Engineer: The target is a TfoX N-terminal domain-containing protein from Alphaproteobacteria, and the binder is an antibody Fv.

Target sequence: MSLSPDYQEFLAELFEPMGGVRFRKMFGGAGVFRQGLNFAVVADDTLYFKADETTFRDFDDEDCGPFVYSTDPYKAMTGYRLAPERLYDAPDDFTTWARKAFAVAMRADLKKPPAKRKFTG

Starting design: VH: QVQLVQSGAEVKKPGASVKVSCKASGYTFTFKSIHWVRQAPGQGLEWMGYIMTSFGIAKYNEKFKGKATMTSDTSASTAYMELSSLRSDDTAVYYCARHNPWVGGAFAYWGQGTTVTVSS VL: DIVMTQSPSTLSASVGDRVTITCKASQSIDDALAWYQQKPGKAPKLLISDADTLESGVPSRFSGSGSGTEFTLTISSLQPDDFATYFCQQYESAERTFGQGTKLEIK

Backbone model:
Amino acid sequence: MSLSPDYQEFLAELFEPMGGVRFRKMFGGAGVFRQGLNFAVVADDTLYFKADETTFRDFDDEDCGPFVYSTDPYKAMTGYRLAPERLYDAPDDFTTWARKAFAVAMRADLKKPPAKRKFTG
Amino acid sequence: QVQLVQSGAEVKKPGASVKVSCKASGYTFTFKSIHWVRQAPGQGLEWMGYIMTSFGIAKYNEKFKGKATMTSDTSASTAYMELSSLRSDDTAVYYCARHNPWVGGAFAYWGQGTTVTVSS
Amino acid sequence: DIVMTQSPSTLSASVGDRVTITCKASQSIDDALAWYQQKPGKAPKLLISDADTLESGVPSRFSGSGSGTEFTLTISSLQPDDFATYFCQQYESAERTFGQGTKLEIK
């Protein structure tokens, strides 16, 4: 298990204000879910929030890069970004970032017409 | 193993206050929210709120704002709930509880309960 | 607040019976639903989480089902130890709410 019990309990406390959050074991760690949507992952006691083009700048401003799951060969999940370490001491800010990550998961779940997506960019 | 042991029963007069303790053992007290639940005689369970033990920050059910004050002492691994301006309808059993992240927000661990009786 | 409504309020049954208790939510709670057993003078005991996941050490005669707004707890073959009060509880919201309880009595 790459998710220590104490770290998992701490994350559960930080997620408390959001409600309905639960952890599911995944290869190499755990997935963080709400309403059946994955919005964060935990690997080696490190939290990554789901991100998209509407939130990448927030992570870039904190020097928080993508989730790298292999370095030989190099592989990363660019849709997941390192949670800024400062959030662990700022529960209200943690909740704001967690809710934005959940909004990303909701947007990913919605179907969009391919013509609309291609036409806009 | 995980245990939550509460302070003993209290008999109080209207207008007094009471402070119930919930001592945790078998796990690291910090990093776990402690919730409080009340049960009036012959009635169901009612969630009162929680304290985030890492931060000393409490969140309350609106019904109990101004009535309940939740605090913790990490050096003693103990959470507290104080009820002020007691009335006879505050007579109830008060439980502390916490969840296990693998069971979501469900309460896997409960204290034994503290009976508070308010009588004139 | 999400209102949880249980039925029936009281259920009389005999050892060996199959019993079913229903819990309805006032809005969708997905599967964020727990069932508790409580005996007189004791704290509630968690039986089932996430609507259908049996807690460790709970007998397999207990089962849960449902999602969204309607949930059931089933005891497939009632044992003497099962006479108690049962509560459902939602945790979709940070502000938890419980059903009013179902008292299961010996017939």
């Amino acid at each position: 298990m790459s998710l220590s019990p104490d770290y998992q309990e701490f994350l559960a406390e930080l997620f408390e204000p959001m409600g309905g959050v639960r952890f599911r074991k995944m290869f190499g760690g755990a997935g963080v879910f709400r309403q059946g949507l994955n919005f964060a992952v935990v690997a080696d006691d490190t939290l990554y929030f789901k991100a998209d083009e509407t939130t990448f700048r927030d992570f870039d401003d904190e020097d928080c890069g993508p989730f790298v799951y292999s370095t030989d060969p190099y592989k990363a999940m660019t849709g997941y970004r390192l949670a800024p370490e400062r959030l662990y001491d700022a529960p209200d800010d943690f909740t704001t970032w967690a809710r934005k990550a959940f909004a990303v998961a909701m947007r990913a779940d919605l179907k969009k017409p391919p013509a609309k997506r291609k036409f806009t960019g | 193993q995980v245990q939550l042991v509460q302070s003993g029963a209290e008999v109080k007069k209207p207008g007094a206050s009471v402070k119930v303790s919930c001592k945790a053992s078998g796990y690291t007290f910090t990093f776990k929210s402690i919730h409080w639940v009340r049960q009036a005689p012959g009635q169901g369970l009612e969630w009162m709120g929680y304290i985030m033990t890492s931060f000393g920050i409490a969140k309350y059910n609106e019904k109990f704002k101004g009535k309940a004050t939740m605090t913790s002492d990490t050096s003693a691994s103990t959470a507290y709930m104080e009820l002020s301006s007691l009335r006879s309808d505050d007579t109830a059993v008060y439980y502390c509880a916490r969840h296990n992240p693998w069971v979501g927000g469900a309460f896997a661990y409960w204290g034994q309960g503290t009976t508070v009786t308010v009588s004139s | 607040d999400i209102v949880m409504t249980q039925s029936p309020s009281t259920l009389s049954a005999s050892v060996g019976d199959r019993v079913t208790i229903t819990c309805k939510a006032s809005q969708s709670i997905d599967d964020a639903l727990a069932w508790y057993q409580q005996k007189p003078g004791k704290a509630p005991k968690l039986l089932i989480s996430d609507a259908d996941t049996l807690e460790s050490g709970v007998p397999s005669r207990f089962s849960g089902s449902g999602s969204g707004t309607e949930f059931t707890l089933t005891i497939s073959s009632l044992q003497p130890d099962d006479f108690a009060t049962y509560f459902c509880q939602q945790y979709e919201s940070a502000e938890r709410t419980f059903g009013q309880g179902t008292k299961l009595e010996i017939k």

How does this design sit?

Analyst: Heavy-chain CDR-H1 and CDR-H2 lie along the target's acidic helix from D6 to E16, with CDR-H2 also reaching P91. CDR-H3 spans that helix and the strand around F23, while the light chain meets E16, P17, G20, R22, R34 and Q35. All structures and outcomes here are computed, not measured. Binder residues carry H: or L:, target residues have no prefix, and numbering is sequential along each chain. Each mutant is compared with the parent, the best design so far.

Engineer: What does H:S54G do in CDR-H2?

Analyst: It is predicted to bind far worse. H:S54 rests against F10 and hydrogen-bonds to E13 through both backbone and side chain. Glycine holds no steady contact, and neighboring H:T53 loses its backbone bond to E13 too. Although E13 finds other partners, a more flexible loop without the hydroxyl probably cradles it poorly.

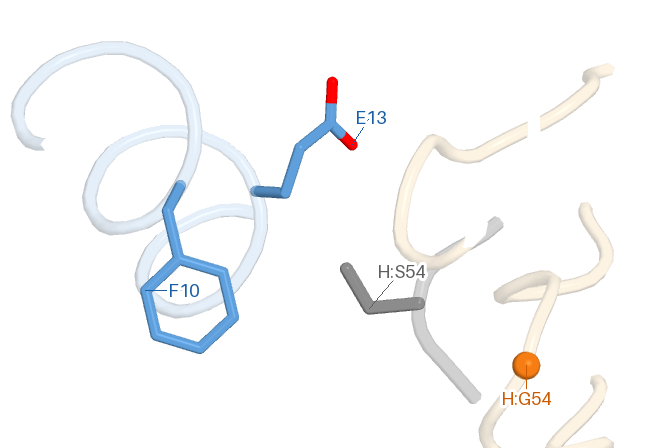
H:S54G beside F10 and E13, with the old side chain gray, the new one orange and target residues blue. These views use one predicted model apiece and draw its polar contacts as dashes; the description keeps to bonds found in a majority of the models.

Engineer: And H:K32H in CDR-H1?

Analyst: This mutant is inferior by the score. Histidine stays against E9 but loses the lysine's salt bridge to D6, while H:F31 and H:F55 lose contact with F10. A shorter, mostly uncharged side chain likely suits this acidic stretch less well.

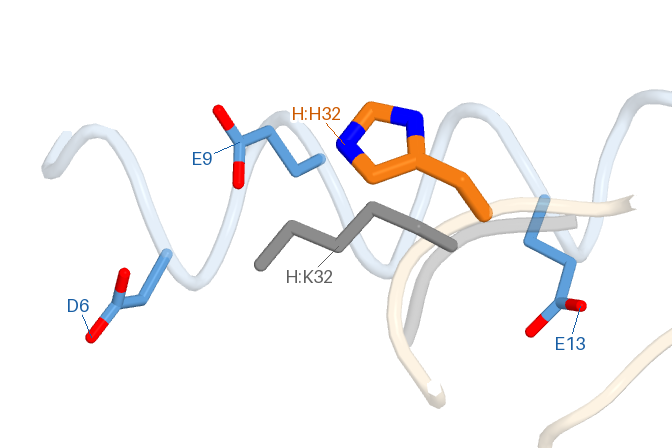
H:K32H with target residues D6, E9 and E13.

Engineer: How does L:R96L fare in CDR-L3?

Analyst: It is predicted to be neutral, so the parent stays. Arginine forms a salt bridge with E16, whereas leucine has no lasting contact. H:S33 and H:H99 gain contacts with E16, which may offset the loss.

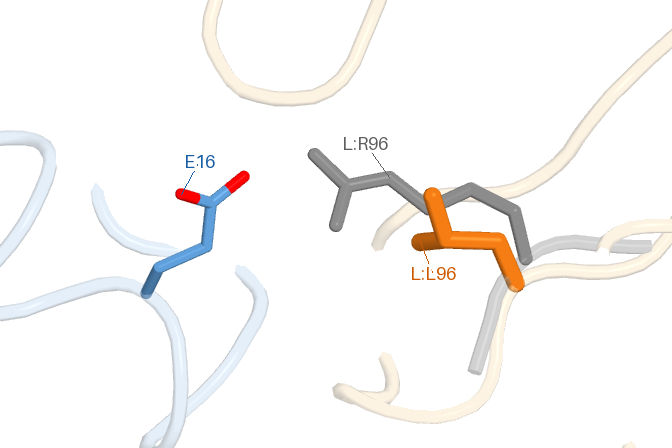
L:R96L next to target residue E16.

Engineer: What about L:D30F in CDR-L1?

Analyst: The swap is predicted to strengthen binding, and this mutant becomes the parent. Aspartate lies against Q35; phenylalanine keeps that contact and also reaches F119. H:P101 gains a backbone hydrogen bond with F23 as well. The ring plausibly gives F119 a nonpolar partner that a small carboxylate cannot supply.

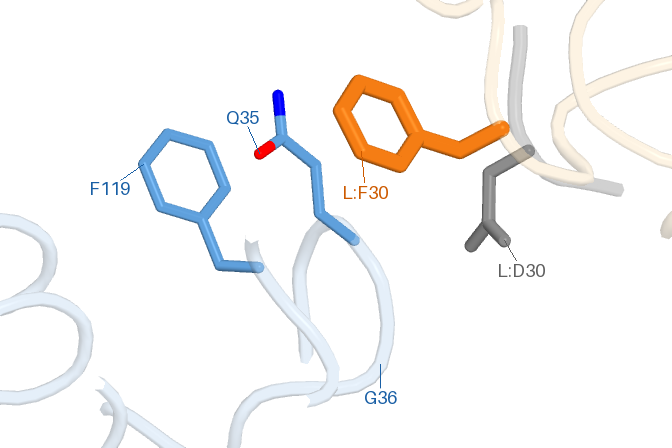
L:D30F with target residues Q35, G36 and F119.

Engineer: What happens with H:F55K in CDR-H2?

Analyst: It is disfavored by the calculation. Phenylalanine nestles among F10, L14, D89 and P91. Lysine instead makes a salt bridge with D89 and a hydrogen bond to the Y88 backbone. These polar links apparently do not repay the loss of cover over a largely hydrophobic patch.

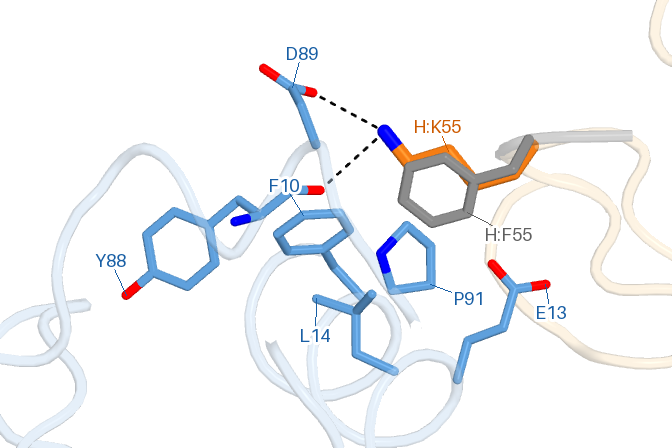
H:F55K among target residues F10, E13, L14, Y88, D89 and P91.

Engineer: And L:R96Y in CDR-L3?

Analyst: This mutant is predicted to bind better and takes over as parent, carrying L:D30F+L:R96Y. A tyrosine hydrogen bond to E16 replaces the salt bridge. Elsewhere H:F31 gains contact with E9, while the bonds from H:H35 to E16 and H:P101 to F23 disappear. Given the neutral leucine result, the charge looks dispensable, and tyrosine may help by presenting a hydrogen-bond donor on a rigid ring.

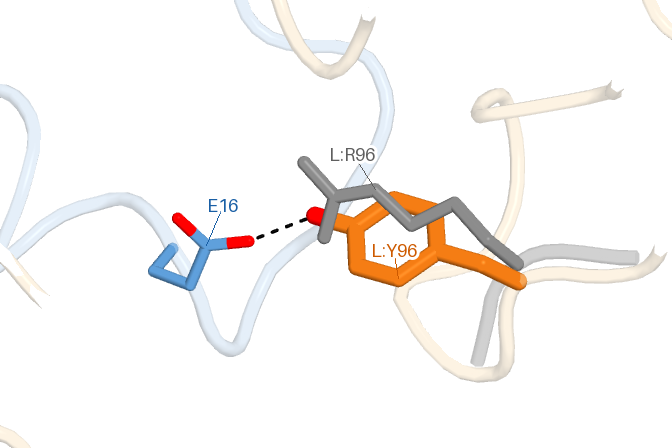
L:R96Y beside target residue E16.

Engineer: How does H:T53V compare, in CDR-H2?

Analyst: It is about level by the score and is not carried forward. In this parent, threonine bonds to E13 through its backbone, and the similarly shaped valine does the same. That suggests the hydroxyl adds little here.

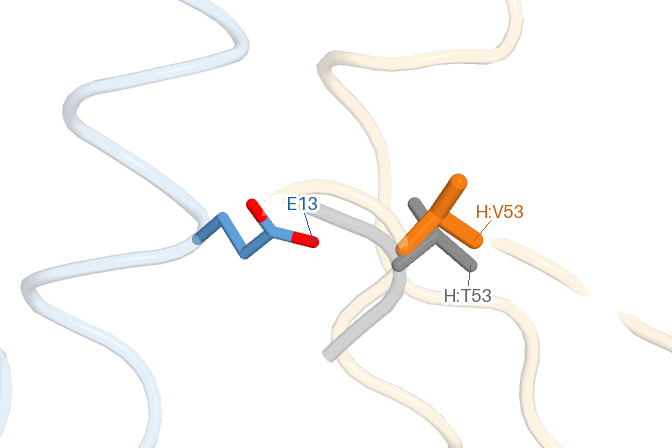
H:T53V next to target residue E13.

Engineer: What does L:F30M do in CDR-L1?

Analyst: It is predicted to weaken binding sharply. Methionine keeps Q35 and meets G36, but loses F119. Farther away, H:F31 parts from D6, H:S54 parts from F10, and H:K59 loses a salt bridge with D92. Hydrophobicity alone seems insufficient at this position, where a flat ring may be needed to engage F119.

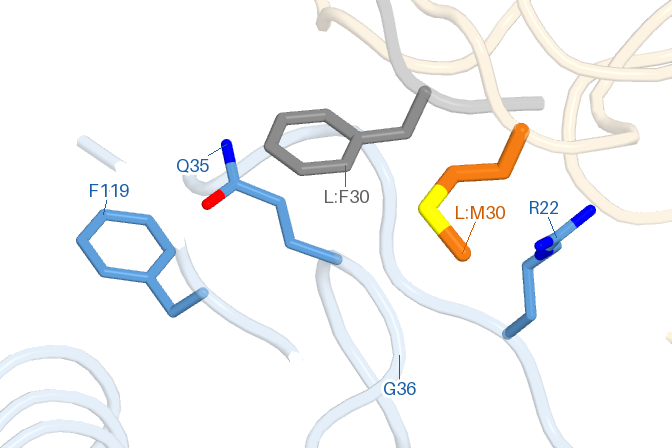
L:F30M with target residues R22, Q35, G36 and F119.

Engineer: And H:F55V in CDR-H2?

Analyst: The mutant is predicted to bind worse. Valine retains P91 but gives up the phenylalanine's contacts with F10, L14 and D89. Though nonpolar, it is probably too short to span the patch between the helices.

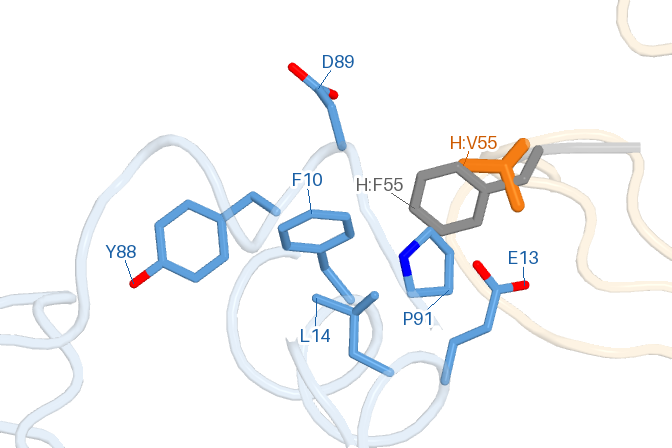
H:F55V with target residues including F10, L14, D89 and P91.

Engineer: What about L:F30Y in CDR-L1?

Analyst: The calculation neither favors nor disfavors it, so phenylalanine stays. Tyrosine sits against Q35 and F119 just as phenylalanine does. This fits the idea that the ring matters and an added hydroxyl is merely tolerated.

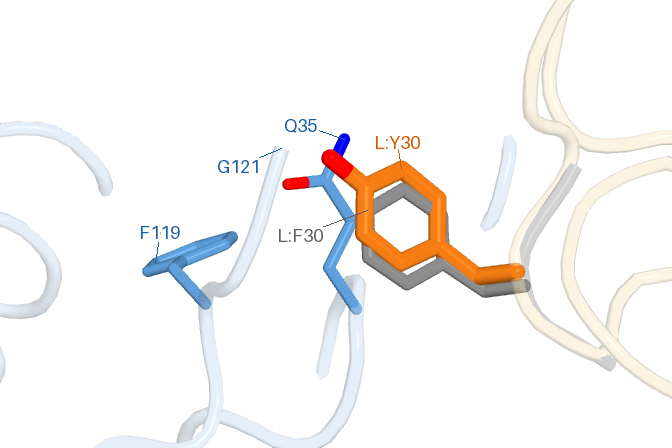
L:F30Y near target residues Q35, F119 and G121.

Engineer: How does L:F30D fare, restoring the starting residue?

Analyst: It is far inferior by the score. Aspartate keeps Q35 and hydrogen-bonds to T120, and H:H35 regains its bond to E16, but the F119 contact is gone. As with methionine, removing the ring goes with losing F119, and the new polar contacts appear to be a poor substitute.

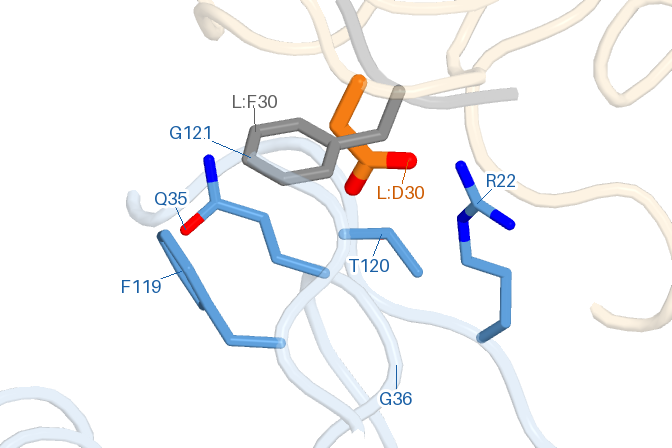
L:F30D with target residues including Q35, F119 and T120.

Engineer: And H:F55S in CDR-H2?

Analyst: That swap is predicted to be deleterious. Serine keeps none of the ring's contacts with F10, L14, D89 and P91, and H:F31 and H:S54 also lose contacts along the acidic helix. Together with lysine and valine, it points to a need for a large hydrophobic side chain here.

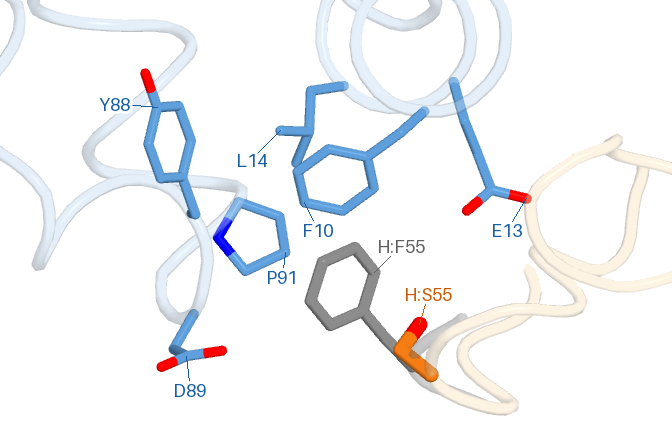
H:F55S beside target residues including F10, L14, D89 and P91.

Engineer: What happens with H:G104I in CDR-H3?

Analyst: It is superior by the score and joins the light-chain swaps in the parent. Glycine only grazes V21 and R22. Isoleucine fits against A12, E16 and V21 and forms a backbone-to-backbone hydrogen bond with V21. H:W102 gains a similar bond with F23, and H:S33 and H:H35 gain bonds to E16, although H:W102 loses its L3 contact and Q8 hydrogen bond, and H:P101 leaves F23. The branched side chain probably fills spare room and settles the loop along the strand.

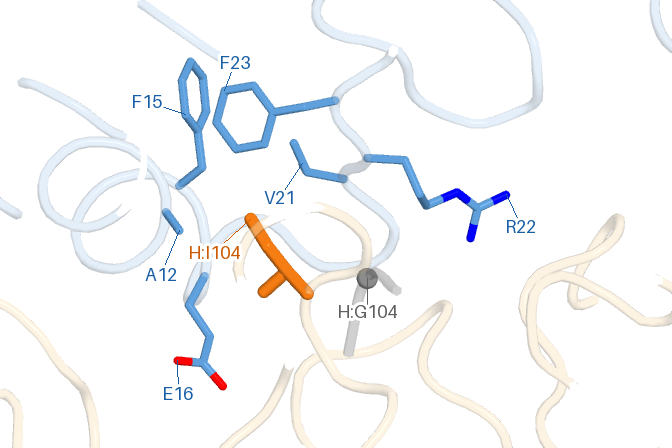
H:G104I among target residues A12, F15, E16, V21, R22 and F23.

Engineer: What does L:A32R do in CDR-L1?

Analyst: It is predicted to weaken binding. Alanine just brushes R22. Arginine presses against G20 and R22 and hydrogen-bonds to the V21 backbone, while H:I104 loses its own bond to V21. That loss and the repulsion from a positive charge placed beside R22 are the likely costs.

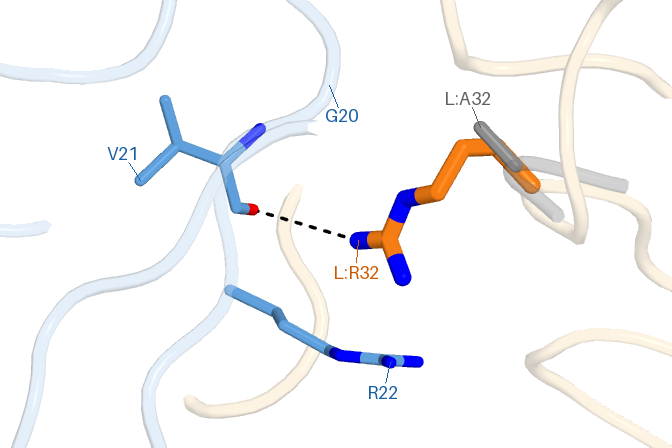
L:A32R with target residues G20, V21 and R22.

Engineer: How about H:V103Y in CDR-H3?

Analyst: This mutant is predicted to bind about as well as the parent, which keeps valine. Either side chain leans on R22, so the larger ring finds no new partner. Elsewhere the H:K32 salt bridge moves from E9 to D6, and H:H99 loses its bond to E16, with no clear net effect.

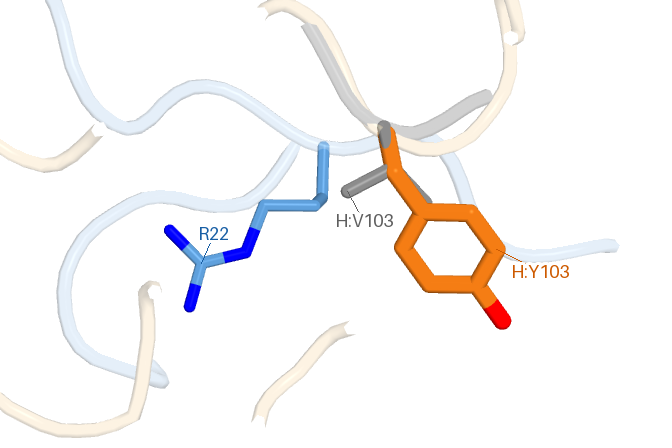
H:V103Y next to target residue R22.

Engineer: And H:M52R in CDR-H2?

Analyst: The swap is predicted to be neutral and is not kept. Methionine contacts E13 and P91; arginine retains only E13 and forms no salt bridge despite the opposite charges. CDR-H1 contacts also shift, with H:T30 meeting D6 and E9 as H:F31 leaves E9 and F10. The gains and losses may roughly cancel.

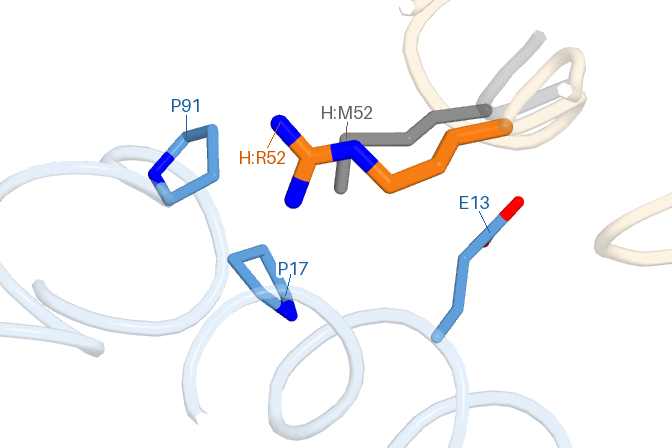
H:M52R with target residues E13, P17 and P91.

Engineer: What about H:I57T in CDR-H2?

Analyst: It is comparable by the score, and the parent is unchanged. Isoleucine only skims P91, and threonine has no steady contact, so there is probably little to lose at this edge of the interface.

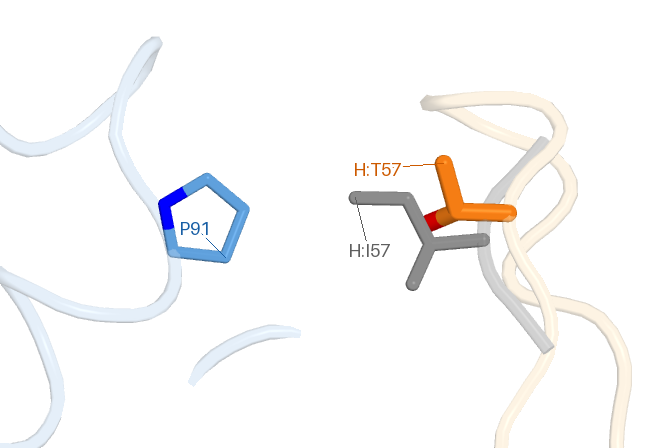
H:I57T near target residue P91.

Engineer: Which design is best overall?

Analyst: The one carrying H:G104I+L:D30F+L:R96Y. It is predicted to bind far better than the starting design, and its interface is modelled with confidence.

Final design: VH: QVQLVQSGAEVKKPGASVKVSCKASGYTFTFKSIHWVRQAPGQGLEWMGYIMTSFGIAKYNEKFKGKATMTSDTSASTAYMELSSLRSDDTAVYYCARHNPWVIGAFAYWGQGTTVTVSS VL: DIVMTQSPSTLSASVGDRVTITCKASQSIFDALAWYQQKPGKAPKLLISDADTLESGVPSRFSGSGSGTEFTLTISSLQPDDFATYFCQQYESAEYTFGQGTKLEIK

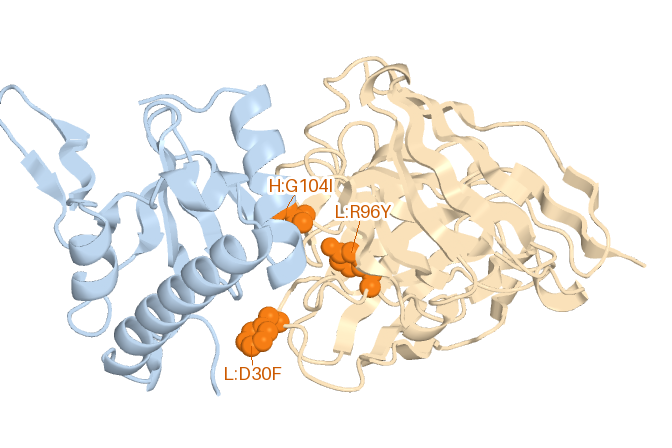
The whole final complex, with the target pale blue, the binder pale orange and the side chains that differ from the start as orange spheres.

Engineer: What does this target want from a binder?

Analyst: The predictions favor well-fitted nonpolar side chains: phenylalanine or tyrosine at L:30 against Q35 and F119, a large hydrophobic ring at H:55 across F10, L14 and P91, and isoleucine at H:104 against A12 and V21. Along the acidic helix they favor hydrogen-bond donors, namely serine at H:54 for E13 and tyrosine at L:96 for E16, plus lysine at H:32 near D6 and E9. The final model also pairs L:D31 and L:D50 with R22, and L:E92 with R34, though no swap tests those salt bridges.

The calculations argue against glycine at H:54, histidine at H:32, methionine or aspartate at L:30, small or charged replacements at H:55, and arginine at L:32 beside R22. The swaps at H:52, H:53, H:57 and H:103 make little predicted difference. Where a ring already covers a hydrophobic patch, the predictions favor keeping it over trading it for a new hydrogen bond or salt bridge.